Client: My target is the bacterial NGG1p interacting factor NIF3: MSGSNKVKVWLTCPETHSEKLRMAIGDAGIGQIGNYSHCSFVTKGKGYFKPNNKADPHSGQKGKLEEVDEVVIEFVCEKEQIPLLKQIVEDNHPYEEVALDIFPLLNI

The starting binder is this nanobody: EVQLAESGGGLVEPGGSLRLSCAASGRTNSIKFMGWGRQAPGKQRELVATINANGIAYYVDSVKGRFTISRDNAKNTVYLQMNSLKPEDTAVYYCNARTYDFGSGWDTSWGQGTQVTVSS

Modelled complex:
């Protein structure tokens, strides 16, 4: 019944690009809650992947399991902002493939 | 507190151009971002362009290079120049403002919309 126009965004980003990406998102007016802007939560972690021979890896070598230092960046935005967010991520993220997950939020 | 009034929509052939205008009134000093969203039939409304108070513009890829957003801060007006229009641009276009006030924080206002139809 009750739905929100807000979504939770979960994305991974190499640690080296985290600040650039967070600032670009906030500067575009995404992540505004109450009296705050540029709102996000960042969790450090390790990303694992194995590029195949068709991949164009930012780091690592084709066919080899790679480990990279990454962060998860989490924030809230409005549903209408999702297309703009996708463009900002594409423009500021170093990888050809991006883990970008979007979850609906309840009105409570 | 902020009212938004769009104008400039209409019927145009593919490849044509239109210029949308949106005048803001009310508590206009609180406006930090202005923008344009659109809603095609059966689809969700989506922001396609936004511009901050310093004139920095952001676009989705589907309109980049064809649409230009601009802002006249003295008139509290935002414009969307739409060139090389395609049938898939057919939608109701809504003016958008994001406002900040210390007491109430960040908020979003939308206008009533103006129809753009691209058809031969």
């Amino acid at each position: 019944m009750s739905g929100s126009n807000k979504v939770k965004v979960w994305l991974t980003c190499p640690e080296t690009h985290s600040e650039k990406l967070r600032m670009a998102i906030g500067d575009a007016g995404i992540g505004q809650i109450g009296n705050y802007s540029h709102c996000s939560f960042v969790t450090k972690g390790k990303g694992y992947f194995k590029p195949n021979n068709k991949a164009d890896p930012h780091s690592g070598q084709k066919g080899k399991l790679e480990e990279v230092d990454e962060v998860v960046i989490e924030f809230v935005c409005e549903k209408e902002q999702i297309p703009l967010l996708k463009q900002i991520v594409e423009d500021n993220h170093p990888y050809e493939e991006v883990a970008l997950d979007i979850f609906p939020l309840l009105n409570i | 507190e902020v009212q938004l009034a769009e104008s400039g929509g209409g019927l145009v052939e593919p490849g044509g151009s239109l210029r949308l205008s949106c005048a803001a009134s009310g508590r206009t000093n609180s406006i930090k971002f202005m923008g344009w969203g659109r809603q095609a039939p059966g689809k969700q409304r989506e922001l396609v362009a936004t511009i901050n108070a310093n004139g920095i513009a952001y676009y989705v890829d589907s309109v980049k290079g064809r649409f230009t957003i601009s802002r006249d801060n003295a008139k509290n007006t935002v414009y969307l120049q739409m060139n090389s229009l395609k049938p898939e641009d057919t939608a109701v276009y809504y003016c958008n403002a994001r406002t900040y006030d210390f007491g109430s924080g960040w908020d979003t206002s939308w206008g009533q919309g103006t129809q753009v139809t691209v058809s031969s």

Where do they meet?

Consultant: Numbering runs sequentially along each chain, without an antibody scheme. The nanobody's framework, CDR1 and CDR2 cover a helical patch around target Ala28, Pro83 and Leu84, bordered by acidic Asp27, Glu80 and Asp91. CDR3 reaches target Glu78 and the loop from Gln32 to Ser37. All structures and outcomes here are computed, not measured.

Client: What does p.Tyr100His do? In CDR3, Tyr100 rests against target Asn35.

Consultant: Predicted binding is improved, and the mutation is kept. His100 hydrogen-bonds to target Asn35, whose backbone partner in the binder shifts from Gly105 to Phe102. A smaller polar ring probably suits that amide.

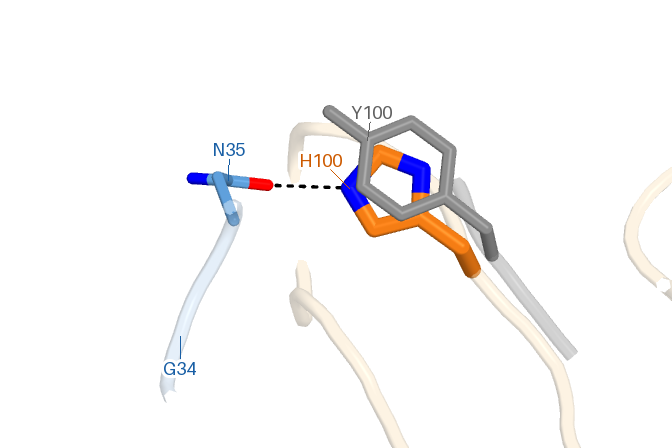
p.Tyr100His, with the old side chain gray, the new one orange, and target Gly34 and Asn35 blue. Only one of the repeated predictions is pictured each time, with dashes for its possible hydrogen bonds; the text counts only contacts that most of the models share.

Client: What about p.Phe33Leu, p.Tyr58Arg and p.Tyr59Gly? Phe33 covers target Asp27 through Gly29. Tyr58 contacts target Ala28 and Leu84 and hydrogen-bonds to Asp27's backbone, while Tyr59 grazes target Leu84 and Gln87.

Consultant: This variant comes out behind the best design so far in the prediction. Arg58 forms a salt bridge with target Asp27 and touches Ala24 but leaves Ala28 and Leu84, while Leu33 retains only target Ala28. Lost aromatic packing may outweigh the new charge pair.

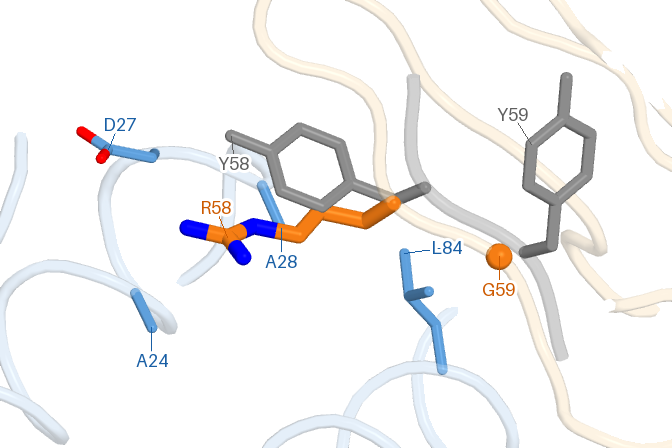
p.Tyr58Arg and p.Tyr59Gly with target Ala24, Asp27, Ala28 and Leu84.

Client: Suppose that same tyrosine changes through p.Tyr58Phe, alongside p.Thr108Ser? Thr108 hydrogen-bonds to target Glu78.

Consultant: Predicted affinity is higher, so both carry forward. Phe58 lies against target Asp27, Ala28, Leu84 and Ile88, while Ser108 hardly reaches target Glu78. Binder Thr50 and Asn52 also gain contacts. The largely nonpolar patch plausibly favors a plain aromatic ring, though neither mutation is isolated.

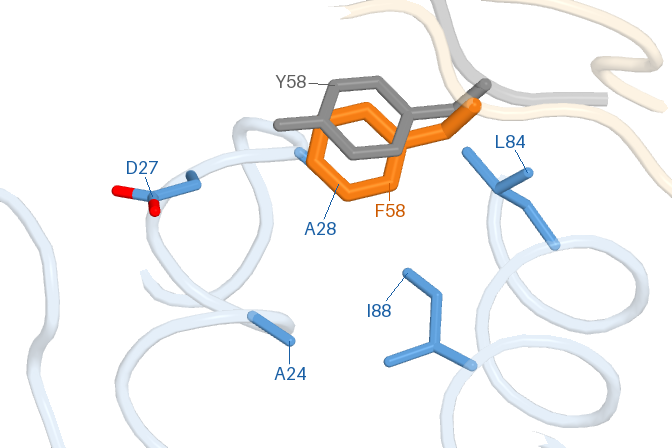
p.Tyr58Phe among target Asp27, Ala28, Leu84 and Ile88.

Client: And p.Asp101His? Asp101 only brushes target Asn35.

Consultant: Predicted binding is reduced. His101 is equally peripheral, and binder Trp106 loses its contact with target Asn35. An indirect effect on CDR3's shape is possible.

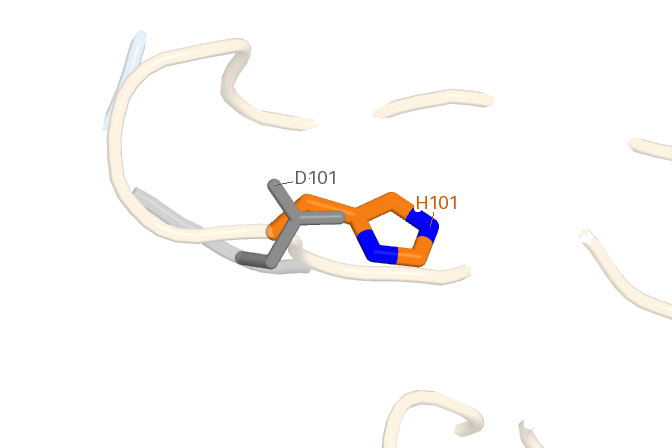
p.Asp101His, with no target residue near enough to draw.

Client: How do p.Phe33Leu, p.Arg98Asn and p.Asp101Gln fare? Phe33 now covers target Ala28 and Gly29, and Asp101 remains marginal. Arg98 forms a salt bridge with target Glu78 and hydrogen-bonds to target Gln32 and Gly29's backbone.

Consultant: They come out far behind in the prediction, with no reliable binding arrangement. Short, neutral asparagine cannot replace arginine's salt bridge, a likely cost, although the other mutations may contribute.

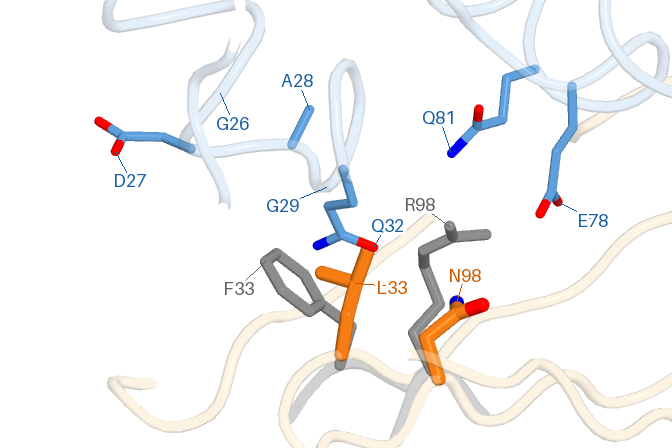
p.Arg98Asn and p.Phe33Leu overlaid on the earlier pose, near target Ala28, Gly29, Gln32 and Glu78.

Client: What of p.Asn29Ser with p.Trp106Tyr? Binder Asn29 has no lasting contact. Trp106 lies across target Gln32 and Asn35 through Ser37, hydrogen-bonding to the backbone of target Gly34 and Tyr36.

Consultant: The modelled interface deteriorates sharply. Ser29 stays uninvolved, Tyr106 moves to target Met1, Gly3 and Ser4, and binder Arg98 loses its bond to target Gln32. Those terminal contacts seem poor compensation here, even with a new salt bridge from binder Asp107 to target Lys6.

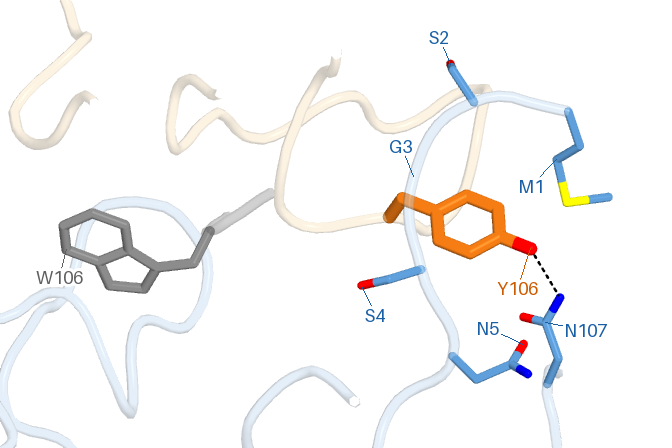
p.Trp106Tyr near target Met1, Gly3 and Ser4, with the old binder overlaid on the new pose.

Client: Does p.Thr50Ser matter? In CDR2, Thr50 sits against target Ala28 and Leu84.

Consultant: The variant is predicted to bind more weakly. Ser50 only skims target Leu84. Serine keeps the hydroxyl but lacks threonine's methyl group, which probably fills a small nonpolar space.

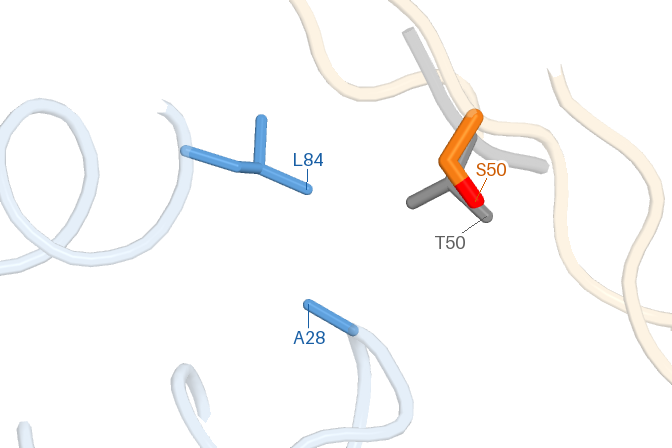
p.Thr50Ser beside target Ala28 and Leu84.

Client: What happens with p.Ile56Lys, p.Phe102Ala and p.Trp106Tyr? Ile56 has no stable contact, Phe102 grazes target Asn35, and Trp106 still holds the target loop.

Consultant: The variant comes out ahead in the prediction and becomes the best design so far. Lys56 forms a salt bridge with target Asp27, Ala102 has no consistent partner, and Tyr106 meets target Asn5. Binder Phe33 gains target Asp27 and Ser37, while His100 trades its bond to target Asn35 for contact with Gly34. Since Tyr106 also appears in a much weaker prediction, context seems to matter, perhaps through the new salt bridge.

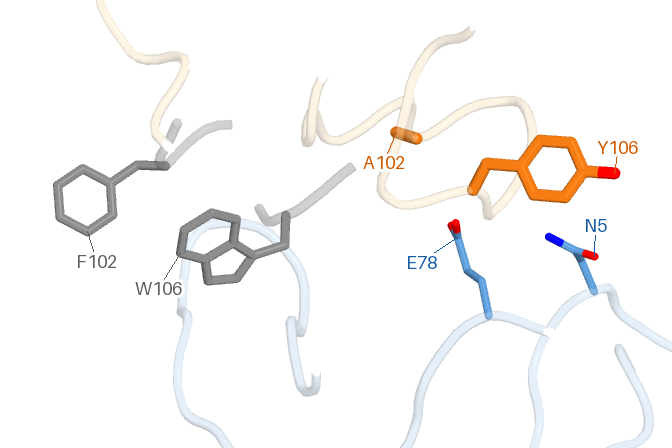
p.Trp106Tyr and p.Phe102Ala with target Asn5 and Glu78, the old binder overlaid on the new pose.

Client: From there, what about p.Arg98Leu, p.Gly105Thr and p.Asp107Leu? Arg98 engages target Gln32 and Glu78, and Gly105's backbone bonds to target Lys6. Asp107 pairs with that lysine and bonds through its backbone to target Glu78, despite their like charges.

Consultant: Predicted binding is greatly reduced, and no dependable complex emerges. Replacing both charged residues with leucine probably leaves target Lys6 and Glu78 without suitable partners.

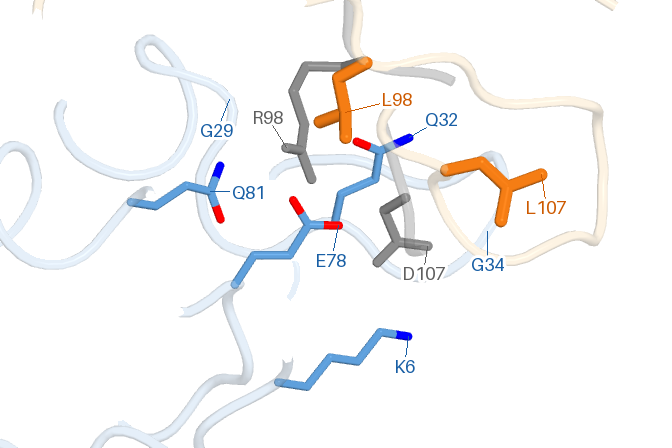
p.Arg98Leu and p.Asp107Leu overlaid on the earlier pose, near target Lys6, Gln32 and Glu78.

Client: And p.Phe58Leu, p.Arg98Leu and p.Ser108Tyr? Phe58 covers the helical patch, while Arg98 and now Ser108 both engage target Glu78.

Consultant: Predicted affinity is far lower, and the binder's placement is uncertain. Lost ring packing, lost charge and crowding by tyrosine could each contribute.

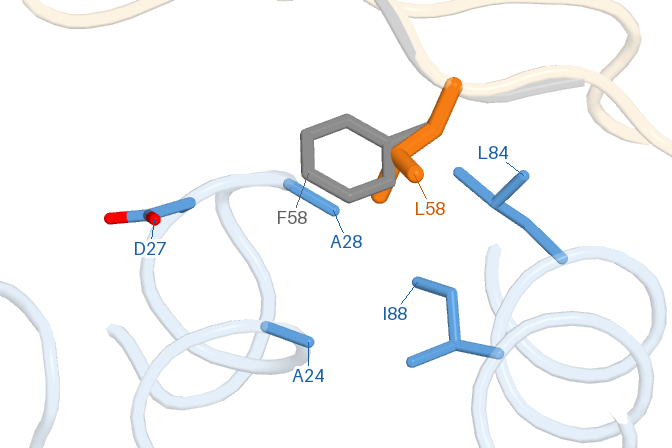
p.Phe58Leu overlaid on the earlier pose, near target Asp27, Ala28, Leu84 and Ile88.

Client: What does p.Thr50Phe do? Thr50 now contacts target Leu84 and hydrogen-bonds to the backbone of target Ala28.

Consultant: It comes out far behind in the prediction, without a trustworthy fit. Phenylalanine cannot supply a side-chain hydrogen bond, and its ring is probably too large for this space.

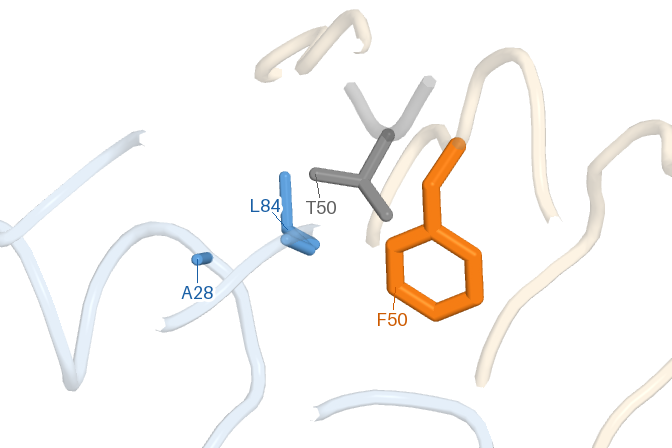
p.Thr50Phe beside target Ala28 and Leu84.

Client: How about p.Arg98Gly alone, at the residue bridging target Gln32 and Glu78?

Consultant: It is predicted to bind much more weakly. The nanobody sits differently, with Gly98 just grazing target Ser37. This suggests arginine anchors the orientation, though glycine's flexibility may also matter.

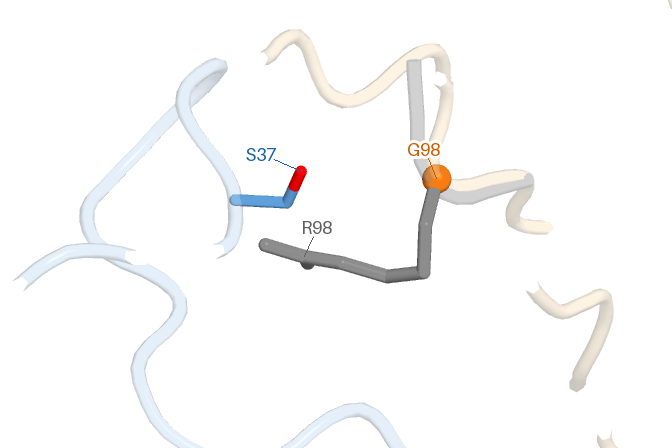
p.Arg98Gly near target Ser37, with the old binder overlaid on the new pose.

Client: And p.Gly105Asp, where the glycine backbone bonds to target Lys6?

Consultant: Predicted binding is essentially unchanged, so glycine stays. Asp105 loses that bond and only brushes target Asn107, suggesting the bond is dispensable.

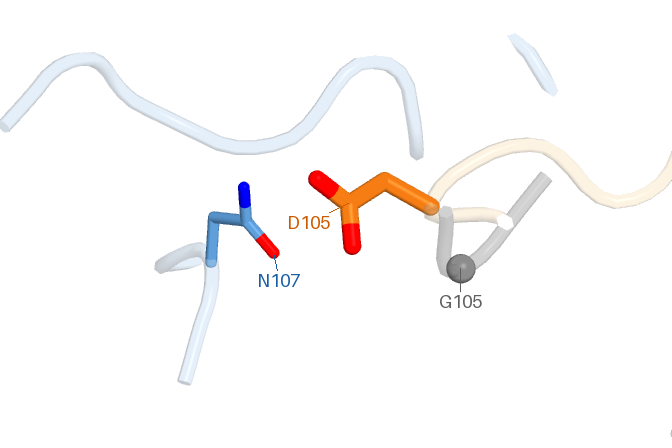
p.Gly105Asp near target Asn107.

Client: What follows from p.Thr50Ile, p.Tyr59Met and p.Tyr106Trp? Thr50 bonds to target Ala28, Tyr59 skims target Leu84 and Gln87, and Tyr106 touches target Asn5.

Consultant: The modelled interface deteriorates greatly. Trp106 regains the target loop, and Met59 stays marginal. Ile50 contacts target Ala28 and Leu84 without the hydrogen bond, while binder Lys56 loses its salt bridge and Phe33 loses target Asp27 and Ser37. These losses may outweigh the recovered loop contacts.

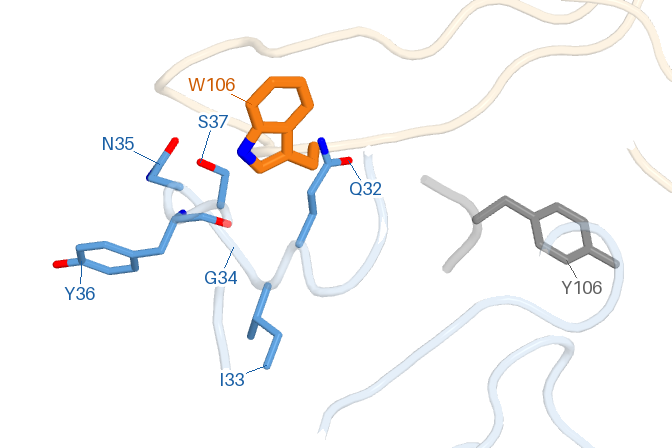
p.Tyr106Trp along target Gln32 through Ser37, with the old binder overlaid on the new pose.

Client: What about p.Phe33Ser, p.Tyr106Arg and p.Asp107Ile? Phe33 spans target Asp27 through Gly29 plus Ser37. Tyr106 meets target Asn5, and Asp107 engages target Lys6 and Glu78.

Consultant: Predicted affinity is much lower, with no convincing docking geometry. Removing both a broad ring and a salt bridge is a plausible cause, and Arg106 might also repel target Lys6.

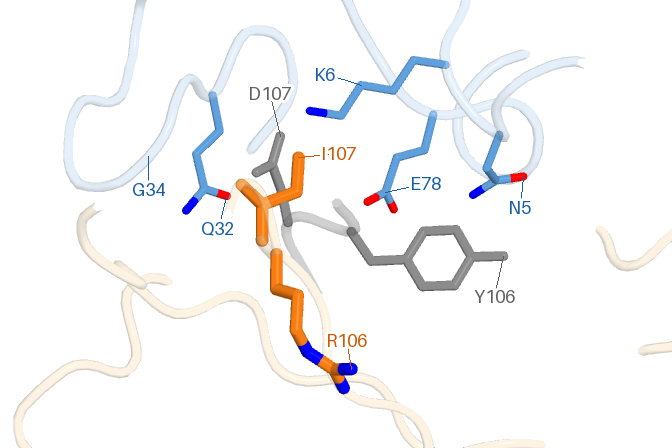
p.Asp107Ile and p.Tyr106Arg overlaid on the earlier pose, near target Asn5, Lys6 and Glu78.

Client: And p.Tyr106Leu with p.Asp107Lys, starting from those same contacts with target Asn5, Lys6 and Glu78?

Consultant: The pair is predicted to bind far more weakly. Leu106 reaches target Gln32 and Glu78, but Lys107 scarcely meets that glutamate. The charge reversal removes the salt bridge to target Lys6 without building another, which probably contributes.

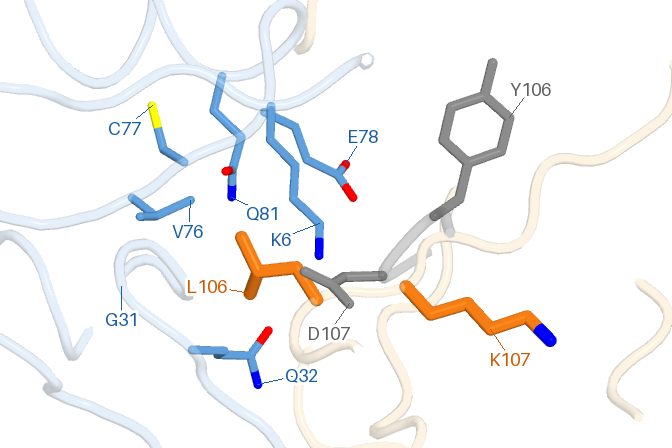
p.Tyr106Leu and p.Asp107Lys near target Lys6, Gln32 and Glu78, with the old binder overlaid on the new pose.

Client: What does p.Tyr106Ile do alone, given tyrosine's contact with target Asn5?

Consultant: Predicted affinity is about level, and tyrosine stays. Ile106 has no persistent contact, while binder Thr99 gains a backbone bond to target Gln32. The ring seems optional here, which points toward Asp107 as the costlier loss in the preceding pair.

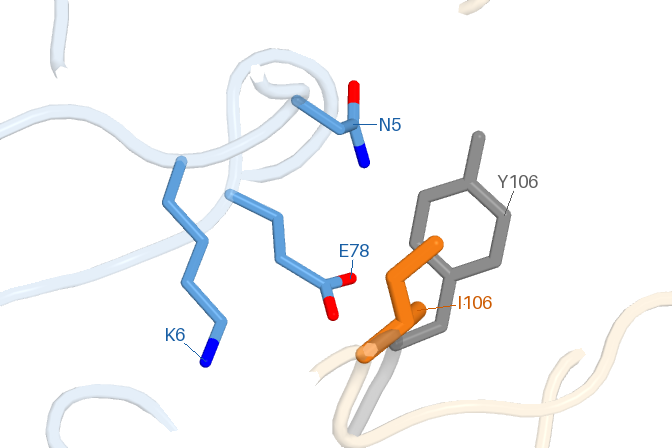
p.Tyr106Ile with target Asn5, Lys6 and Glu78.

Client: And p.Arg98Lys? Arg98 hydrogen-bonds to target Gln32 and pairs with target Glu78.

Consultant: Predicted binding is reduced. Lys98 keeps the salt bridge but merely touches target Gln32, and binder Gly105 and Asp107 lose their backbone bonds to the target. Charge alone seems insufficient: arginine's branched tip can serve both partners at once.

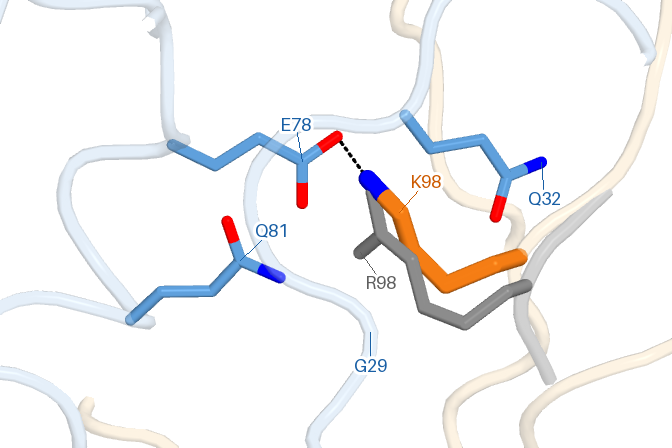
p.Arg98Lys among target Gly29, Gln32, Glu78 and Gln81.

Client: Which design is best overall?

Consultant: The one carrying p.Ile56Lys, p.Tyr58Phe, p.Tyr100His, p.Phe102Ala, p.Trp106Tyr and p.Thr108Ser. It comes out far ahead of the start in the prediction, with a confidently modelled interface.

Its sequence is: EVQLAESGGGLVEPGGSLRLSCAASGRTNSIKFMGWGRQAPGKQRELVATINANGKAFYVDSVKGRFTISRDNAKNTVYLQMNSLKPEDTAVYYCNARTHDAGSGYDSSWGQGTQVTVSS

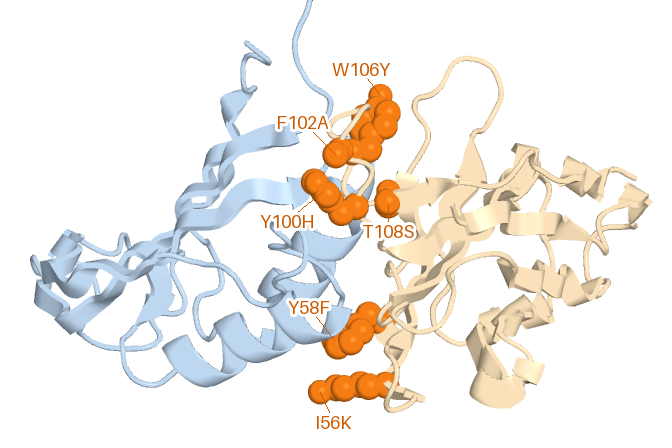
The final complex, with the target pale blue, the binder pale orange and the mutated side chains as orange spheres.

Client: So what does this target want from a binder?

Consultant: The predictions favor nonpolar cover over target Ala28 and Leu84, surrounded by matched charges. That means phenylalanine at binder positions 33 and 58, and threonine at 50, where serine seems too small and phenylalanine too bulky.

Arg98, facing target Gln32 and Glu78, is the best-supported anchor, and even lysine falls short. The predictions also favor Asp107 opposite target Lys6 and Lys56 opposite target Asp27, though that evidence, like that for both phenylalanines, comes from combined mutations. At binder position 100, histidine is preferred to tyrosine. Framework Arg45 and Lys64 pair with target Glu80 and Asp91, but no variant tests them.

Binder positions 105 and 106 tolerate some change in the final design. The predictions argue against replacing Arg98, removing or reversing Asp107's charge, resizing Thr50, placing histidine at 101, or stripping the aromatic rings that cover the target's helices.